Side-chain changes in a minibinder against a (2Fe-2S)-binding protein

The target was a (2Fe-2S)-binding protein from Pseudomonadota.

Target sequence: MPDIRFIHPDGREDGFEAPDGVSLMQAATGFGVDGIIAECGGSAICATCHVYVEPRWVDRLPPPDDNEQALLDNTAAERRPTSRLSCQIRLGPELQGLTVHVPERQT

Starting binder sequence: MEEVIRQALRRIRELEREGYEVLDIELRAKEEKGVARVIARRRRDGIWYVFLIYFRREKSGRWEIIADYELRSRRPPKFR

Co-folded model of the target and the binder:
Amino acid sequence: MPDIRFIHPDGREDGFEAPDGVSLMQAATGFGVDGIIAECGGSAICATCHVYVEPRWVDRLPPPDDNEQALLDNTAAERRPTSRLSCQIRLGPELQGLTVHVPERQT
Amino acid sequence: MEEVIRQALRRIRELEREGYEVLDIELRAKEEKGVARVIARRRRDGIWYVFLIYFRREKSGRWEIIADYELRSRRPPKFR
């Protein structure tokens, strides 16, 4: 069960253990992390589960596919090089300590 | 839908027997999918759990549990 950490724009942190095999979005919404909306429930048709992945973790994730890249151009907050859709990040033991930042808005 | 509620209540009774204090439950179902979100605190050490139970309605009309995940933290999750 990797430890996952969300850092909010005001510096507040949400940290918890999540099971292998869930998406980062499922873990966030299940725990109640503010600022992760997931309007489409992870169906990869919206951009409301946007996060900024801390740089040391970026290269440990599979690169976004073409669909995710298109959605990332339509996030409410600014797209950065570290932007990912949390529904596309599947948790596993290799992501122990994964840290992401919550954007200022999703709409 | 009645079957999903009964299964969720059965799970809650199991958790209480296992030493969890169940503090909240939210059940949502839309078309062929459902999820139960159960917030509990383990009495022996006060650790917080969120149990996520996913349901899918089969073509027969029966609901089947397809996943049961747990999140765990020393800090309370957000209540709805």

All structures and effects on binding described here were computed rather than measured.

The starting binder served as the parent sequence until a variant improved on it. The first change, V50F, enlarged Val50 in strand 3, which grazed target Gly30. It was computed to be strongly unfavorable. No reliable binding mode emerged, perhaps because the ring could not fit among its existing neighbors.

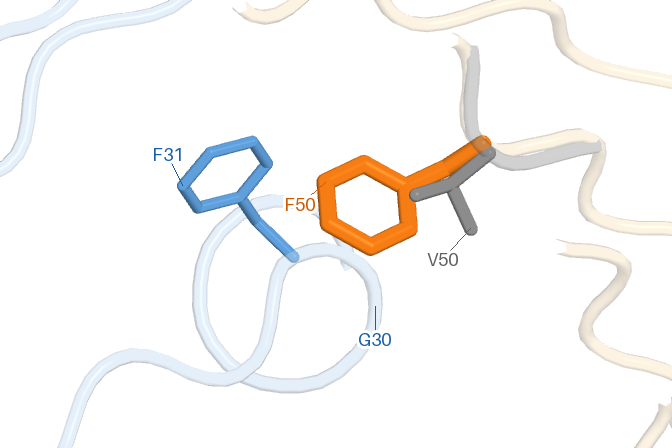
V50F overlaid on the parent pose near target Gly30 and Phe31, with the old side chain gray, the new one orange and target residues blue. Here and below, any dashes link polar atoms that lie close in one sampled model; the text follows the consensus of the predictions, so the two can differ.

Y69E+L71A altered strand 4, where Tyr69 lay against target Pro19 and Val22, and Leu71 against target Phe16, Ala18, Ala27, Gly30 and Phe31. The computed effect was highly unfavorable. The binder could not be placed with confidence, probably because both changes withdrew nonpolar surface from a hydrophobic patch.

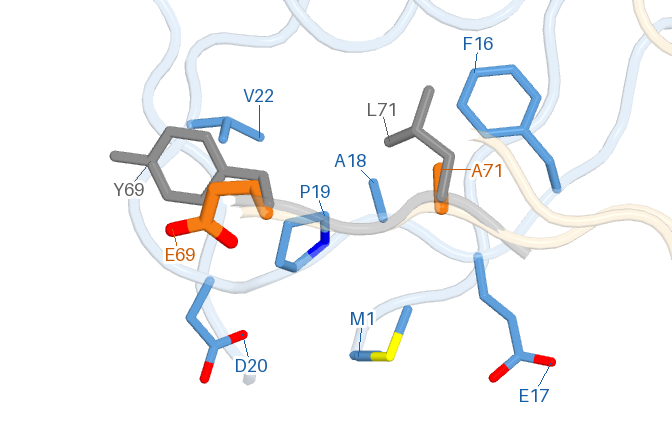
Y69E+L71A overlaid on the parent pose near target Phe16, Ala18, Pro19 and Val22.

L52T+Y69Q replaced Leu52, which met target Gly30 from strand 3, and the tyrosine covering target Pro19 and Val22. The pair was computed to be strongly unfavorable. No convincing complex formed, suggesting that smaller polar groups suited this surface poorly.

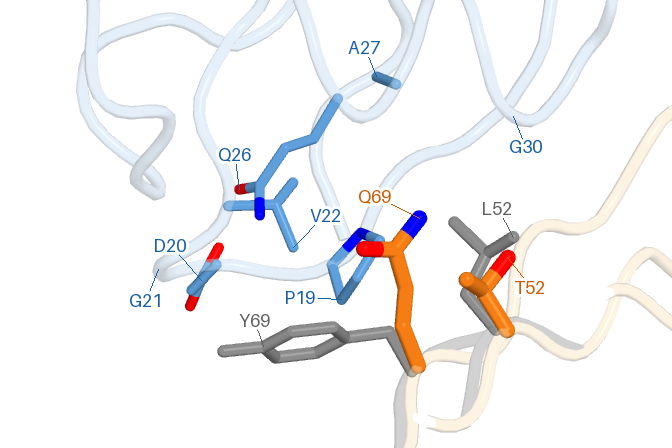
L52T+Y69Q overlaid on the parent pose near target Pro19, Val22 and Gly30.

Y54H+R72N changed Tyr54, which brushed target Gln26, and Arg72, which touched target Met1 and made a backbone hydrogen bond and a salt bridge with target Glu17. The prediction was very unfavorable. The pose became uncertain, and the effects of the two changes could not be separated.

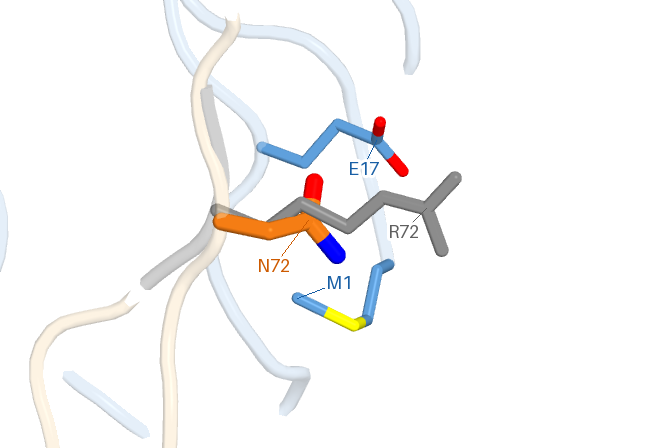
R72N overlaid on the parent pose near target Met1 and Glu17.

E70N+K78Q removed two charges. Binder Glu70 skimmed target Met1, Glu17 and Pro19, while loop residue Lys78 made a backbone hydrogen bond with target Phe31, touched Gly32 and formed a salt bridge with Asp34. The variant was computed to be neutral and was not kept. Both new residues made only glancing contacts, so the lysine's interactions appeared dispensable.

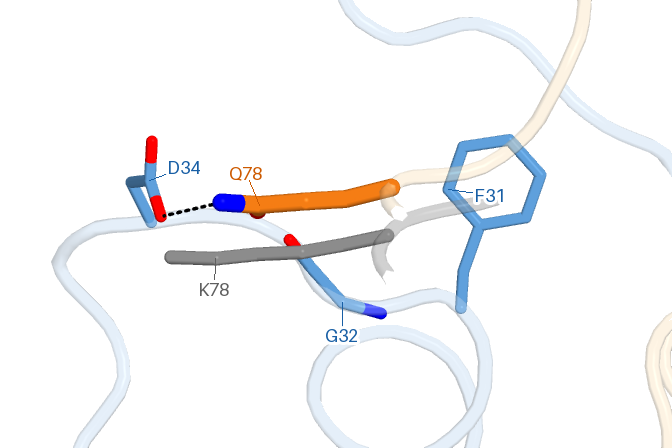
K78Q beside target Phe31, Gly32 and Asp34.

S73D+P76V replaced Ser73, which hydrogen-bonded to the backbone of target Gly15 and contacted Phe16 and Phe31, and Pro76, which lightly touched target Phe31. Together they were computed to be highly unfavorable. No dependable pose remained, possibly reflecting a charge buried beside aromatic rings or a loosened loop.

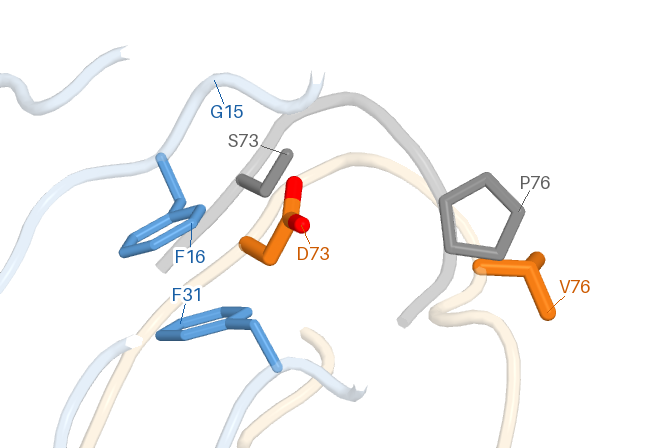
S73D+P76V beside target Gly15, Phe16 and Phe31.

Binder Pro77, in that loop, rested on target Phe31. Its replacement in P77F was computed to be strongly unfavorable. The complex was poorly defined, suggesting that a bulky aromatic group could not stand in for proline's compact ring and restricted backbone.

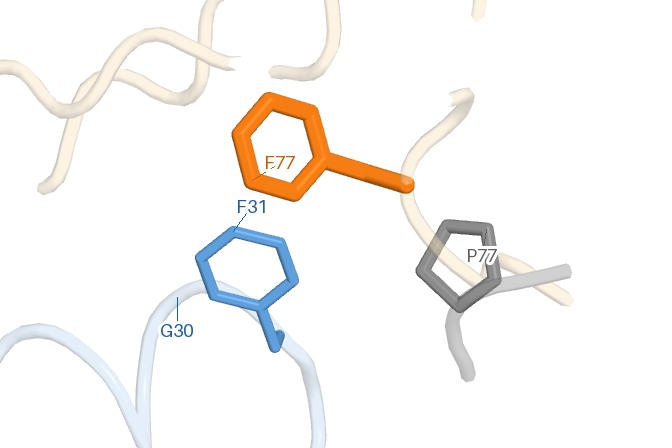
P77F beside target Gly30 and Phe31.

E70M exchanged the strand 4 glutamate bordering target Met1, Glu17 and Pro19. Predicted binding was essentially unchanged, and the parent sequence stayed. Met70 settled against target Met1, a contact probably too peripheral to matter.

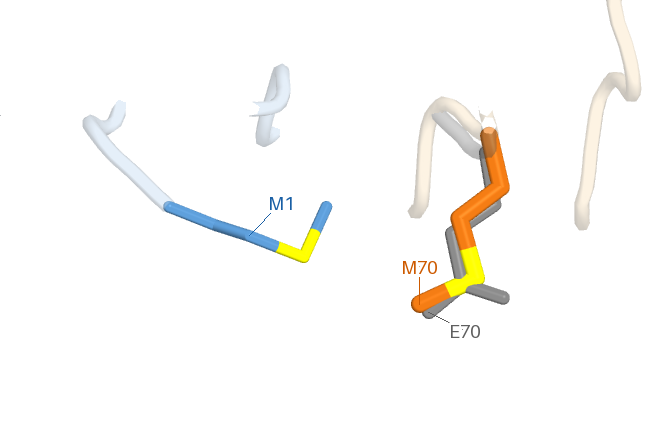
E70M beside target Met1.

S73D+P77I changed the serine bonded to target Gly15 and the proline lying on target Phe31. The computed outcome was very unfavorable. No reliable pose was found, as in the earlier variants that disturbed either position.

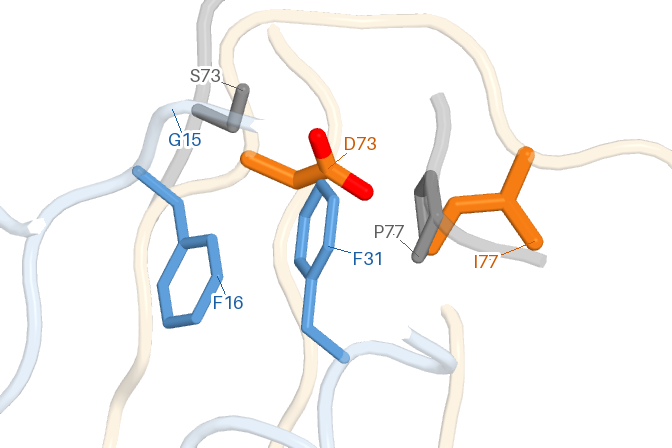
S73D+P77I overlaid on the parent pose near target Gly15, Phe16 and Phe31.

Y69L substituted leucine for the ring spanning target Pro19 and Val22. This was computed to be unfavorable. Leu69 reached only Val22, and binder Lys78 lost its backbone hydrogen bond. Since losing that bond had been tolerated before, the missing contact with target Pro19 was the likelier cause.

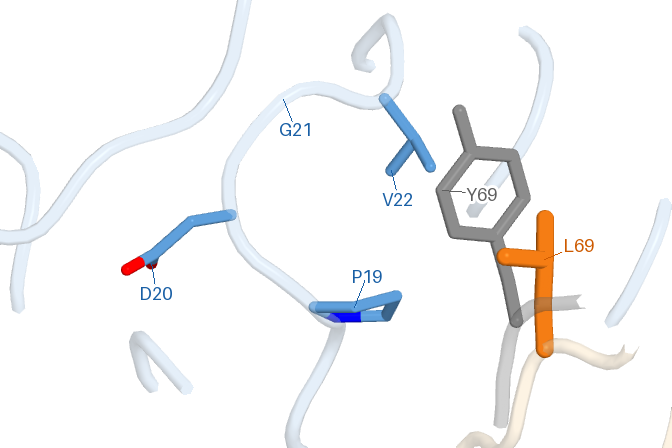
Y69L beside target Pro19 and Val22.

S73T added a methyl group to the serine next to target Gly15, Phe16 and Phe31. The change was computed to be strongly unfavorable. Although the hydroxyl remained, the binder found no convincing pose, which suggested little room for a branched side chain.

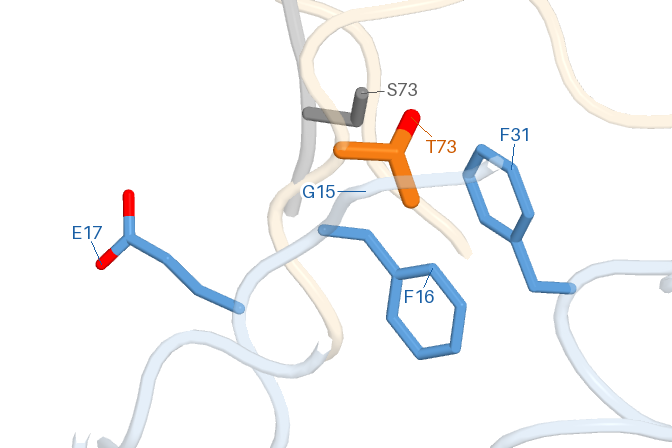
S73T overlaid on the parent pose near target Gly15, Phe16 and Phe31.

V50F+L71F placed rings on neighboring strands, replacing the valine near target Gly30 and the leucine amid target Phe16, Ala18, Ala27, Gly30 and Phe31. The pair was computed to be favorable, and this variant became the parent sequence. Phe50 covered target Phe16, Gly30 and Phe31, while Phe71 met target Phe16, Ala18, Pro19, Val22 and Ala27. Binder Leu52 gained contact with target Gln26, and binder Ser73 no longer lay against target Phe16.

Because V50F alone had been strongly unfavorable, its effect depended on position 71. Phe71 had left target Gly30 and Phe31, plausibly freeing the space that Phe50 needed. L71F was not tried alone, so its separate contribution remained unknown.

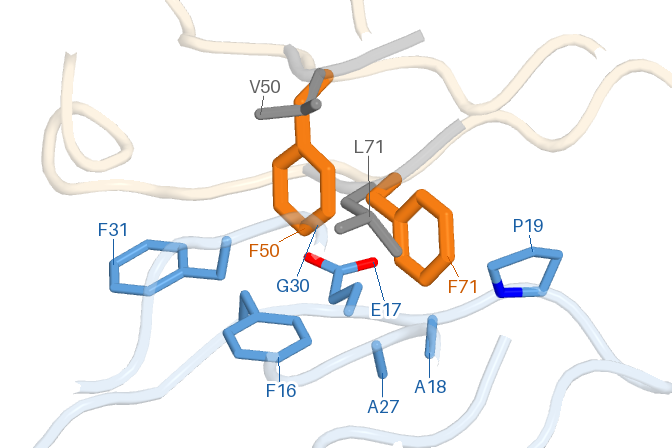
V50F+L71F beside target Phe16, Ala18, Pro19, Ala27, Gly30 and Phe31.

F50L replaced the new ring over target Phe16, Gly30 and Phe31. The prediction was unfavorable. Leu50 fell short of target Phe16, and binder Arg37 and Leu52 lost their links to target Phe31 and Gln26, respectively. New contacts from binder Phe71 and Ser73 apparently did not make up for the ring's reach.

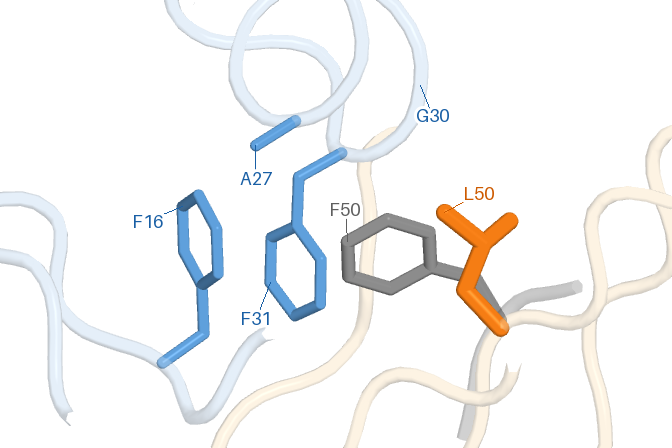
F50L beside target Phe16, Gly30 and Phe31.

R75S shortened a loop arginine at the fringe of target Phe31. It was computed to be neutral and was not carried forward. Ser75 remained equally marginal. Binder Arg72 lost its salt bridge to target Glu17, suggesting that this charge pair contributed little.

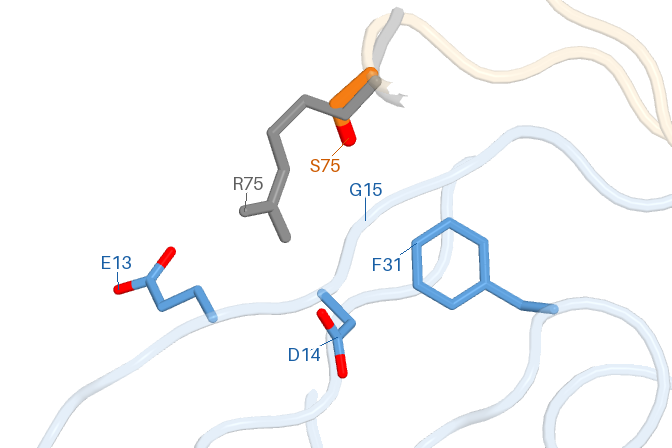
R75S beside target Glu13, Asp14, Gly15 and Phe31.

R80H changed the binder's terminal arginine, which grazed target Thr29. The computed effect was favorable, and the change joined V50F+L71F in the parent sequence. His80 made no persistent target contact, but binder Arg37 gained a hydrogen bond to the backbone of target Thr29. The benefit may therefore have been indirect.

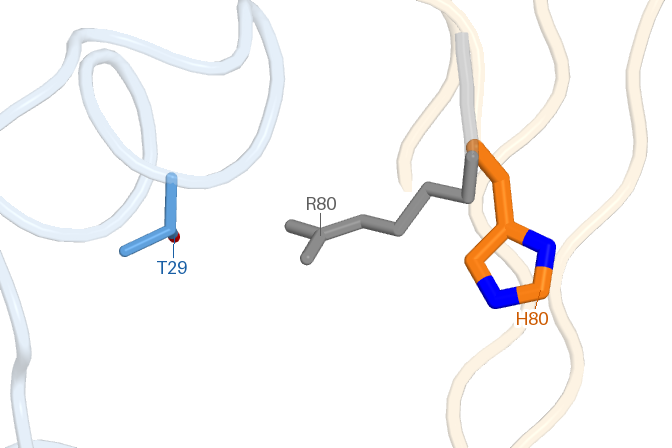
R80H beside target Thr29.

R37K+R72Y replaced Arg37 in strand 2, which hydrogen-bonded to the backbone of target Thr29, Gly30 and Phe31, and Arg72, which paired with target Glu17. The variant was computed to be highly unfavorable. It had no dependable pose. Lysine may have been unable to reproduce arginine's spread of hydrogen bonds, although either change could have been responsible.

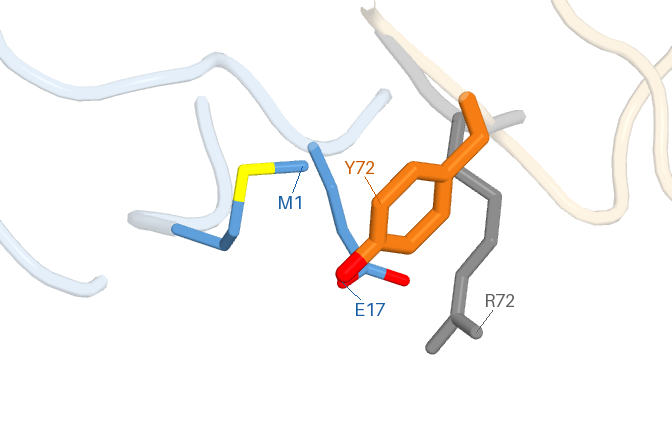
R72Y overlaid on the parent pose near target Met1 and Glu17.

F50H+F71V exchanged both phenylalanines covering target Phe16 and its surroundings. This combination was computed to be strongly unfavorable. The binder could not be placed reliably, presumably because a polar ring and a short side chain covered the hydrophobic patch poorly.

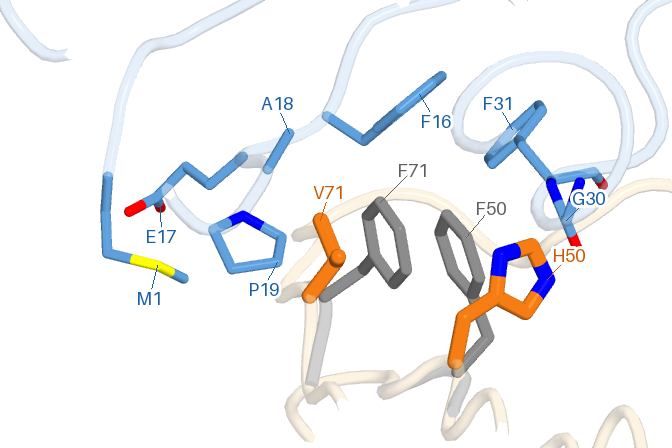
F50H+F71V overlaid on the parent pose near target Phe16, Ala18, Pro19 and Phe31.

F50M put a flexible chain in place of the ring contacting target Phe16, Gly30 and Phe31. The predicted effect was very unfavorable. Like leucine, Met50 missed target Phe16, and binder Arg37 lost its bond to target Thr29. Contacts gained by binder Arg72, Ser73 and Arg75 did not compensate, suggesting that position 50 needed the ring's shape as well as its hydrophobicity.

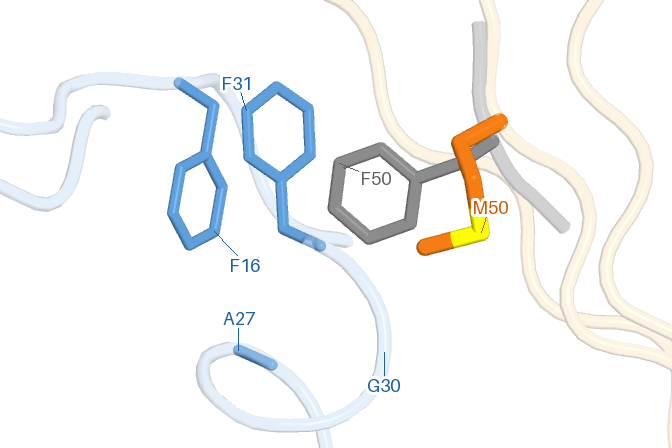
F50M beside target Phe16, Gly30 and Phe31.

L52F+F71A enlarged the leucine against target Gln26 and Gly30 and removed the ring lying on target Phe16, Ala18, Pro19, Val22 and Ala27. The pair was computed to be strongly unfavorable. No well-defined complex resulted, perhaps because bulk at position 52 could not fill the gap left at 71.

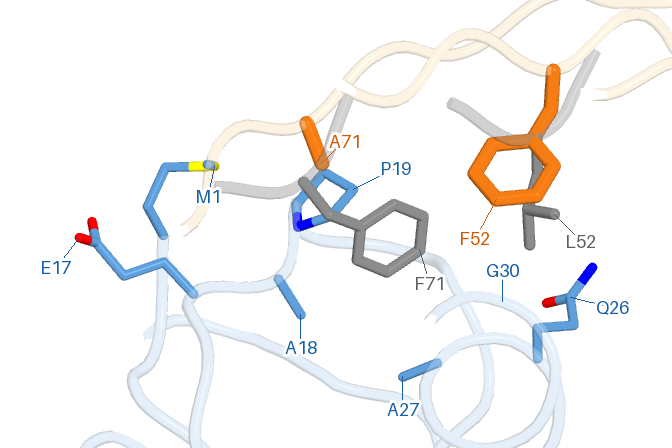
L52F+F71A overlaid on the parent pose near target Ala18, Pro19, Gln26, Ala27 and Gly30.

The best design carried V50F+L71F+R80H. It had a confidently modelled interface and was computed to be far more favorable than the starting binder.

Final binder sequence: MEEVIRQALRRIRELEREGYEVLDIELRAKEEKGVARVIARRRRDGIWYFFLIYFRREKSGRWEIIADYEFRSRRPPKFH

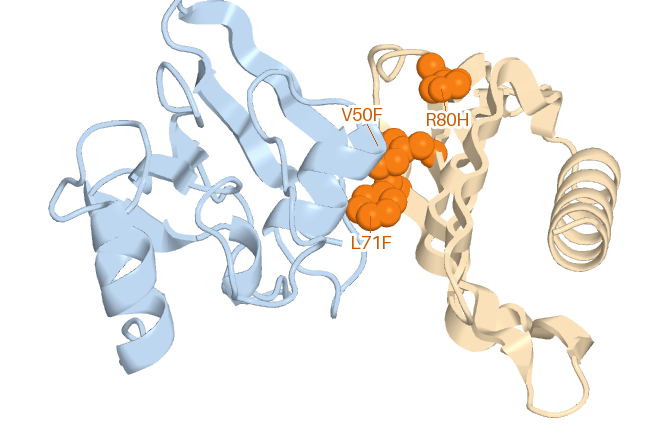
The final complex, with the target pale blue, the binder pale orange and the side chains changed by V50F+L71F+R80H as orange spheres.

Overall, the predictions favored aromatic cover for the hydrophobic surface formed by target Phe16, Ala18, Pro19, Val22, Ala27, Gly30 and Phe31. Binder Phe50 and Phe71, introduced together, supplied its center, flanked by aromatic Tyr69 and aliphatic Leu52. Around them, binder Arg37 hydrogen-bonded to the backbone at the end of the target helix, Tyr54 bonded to target Gln26, and Arg72 paired backbone to backbone with target Glu17, although none of these three was changed alone. A small serine at binder position 73 and proline at 77 were preferred, as was histidine over arginine at 80, while positions 70, 75 and 78 tolerated the changes tried.

The predictions argued against smaller or more polar residues over the hydrophobic patch, a ring at binder position 50 while Leu71 remained, branching or probably charge at 73, and bulk at 77. Close nonpolar fit appeared to matter more than the salt bridges at the rim.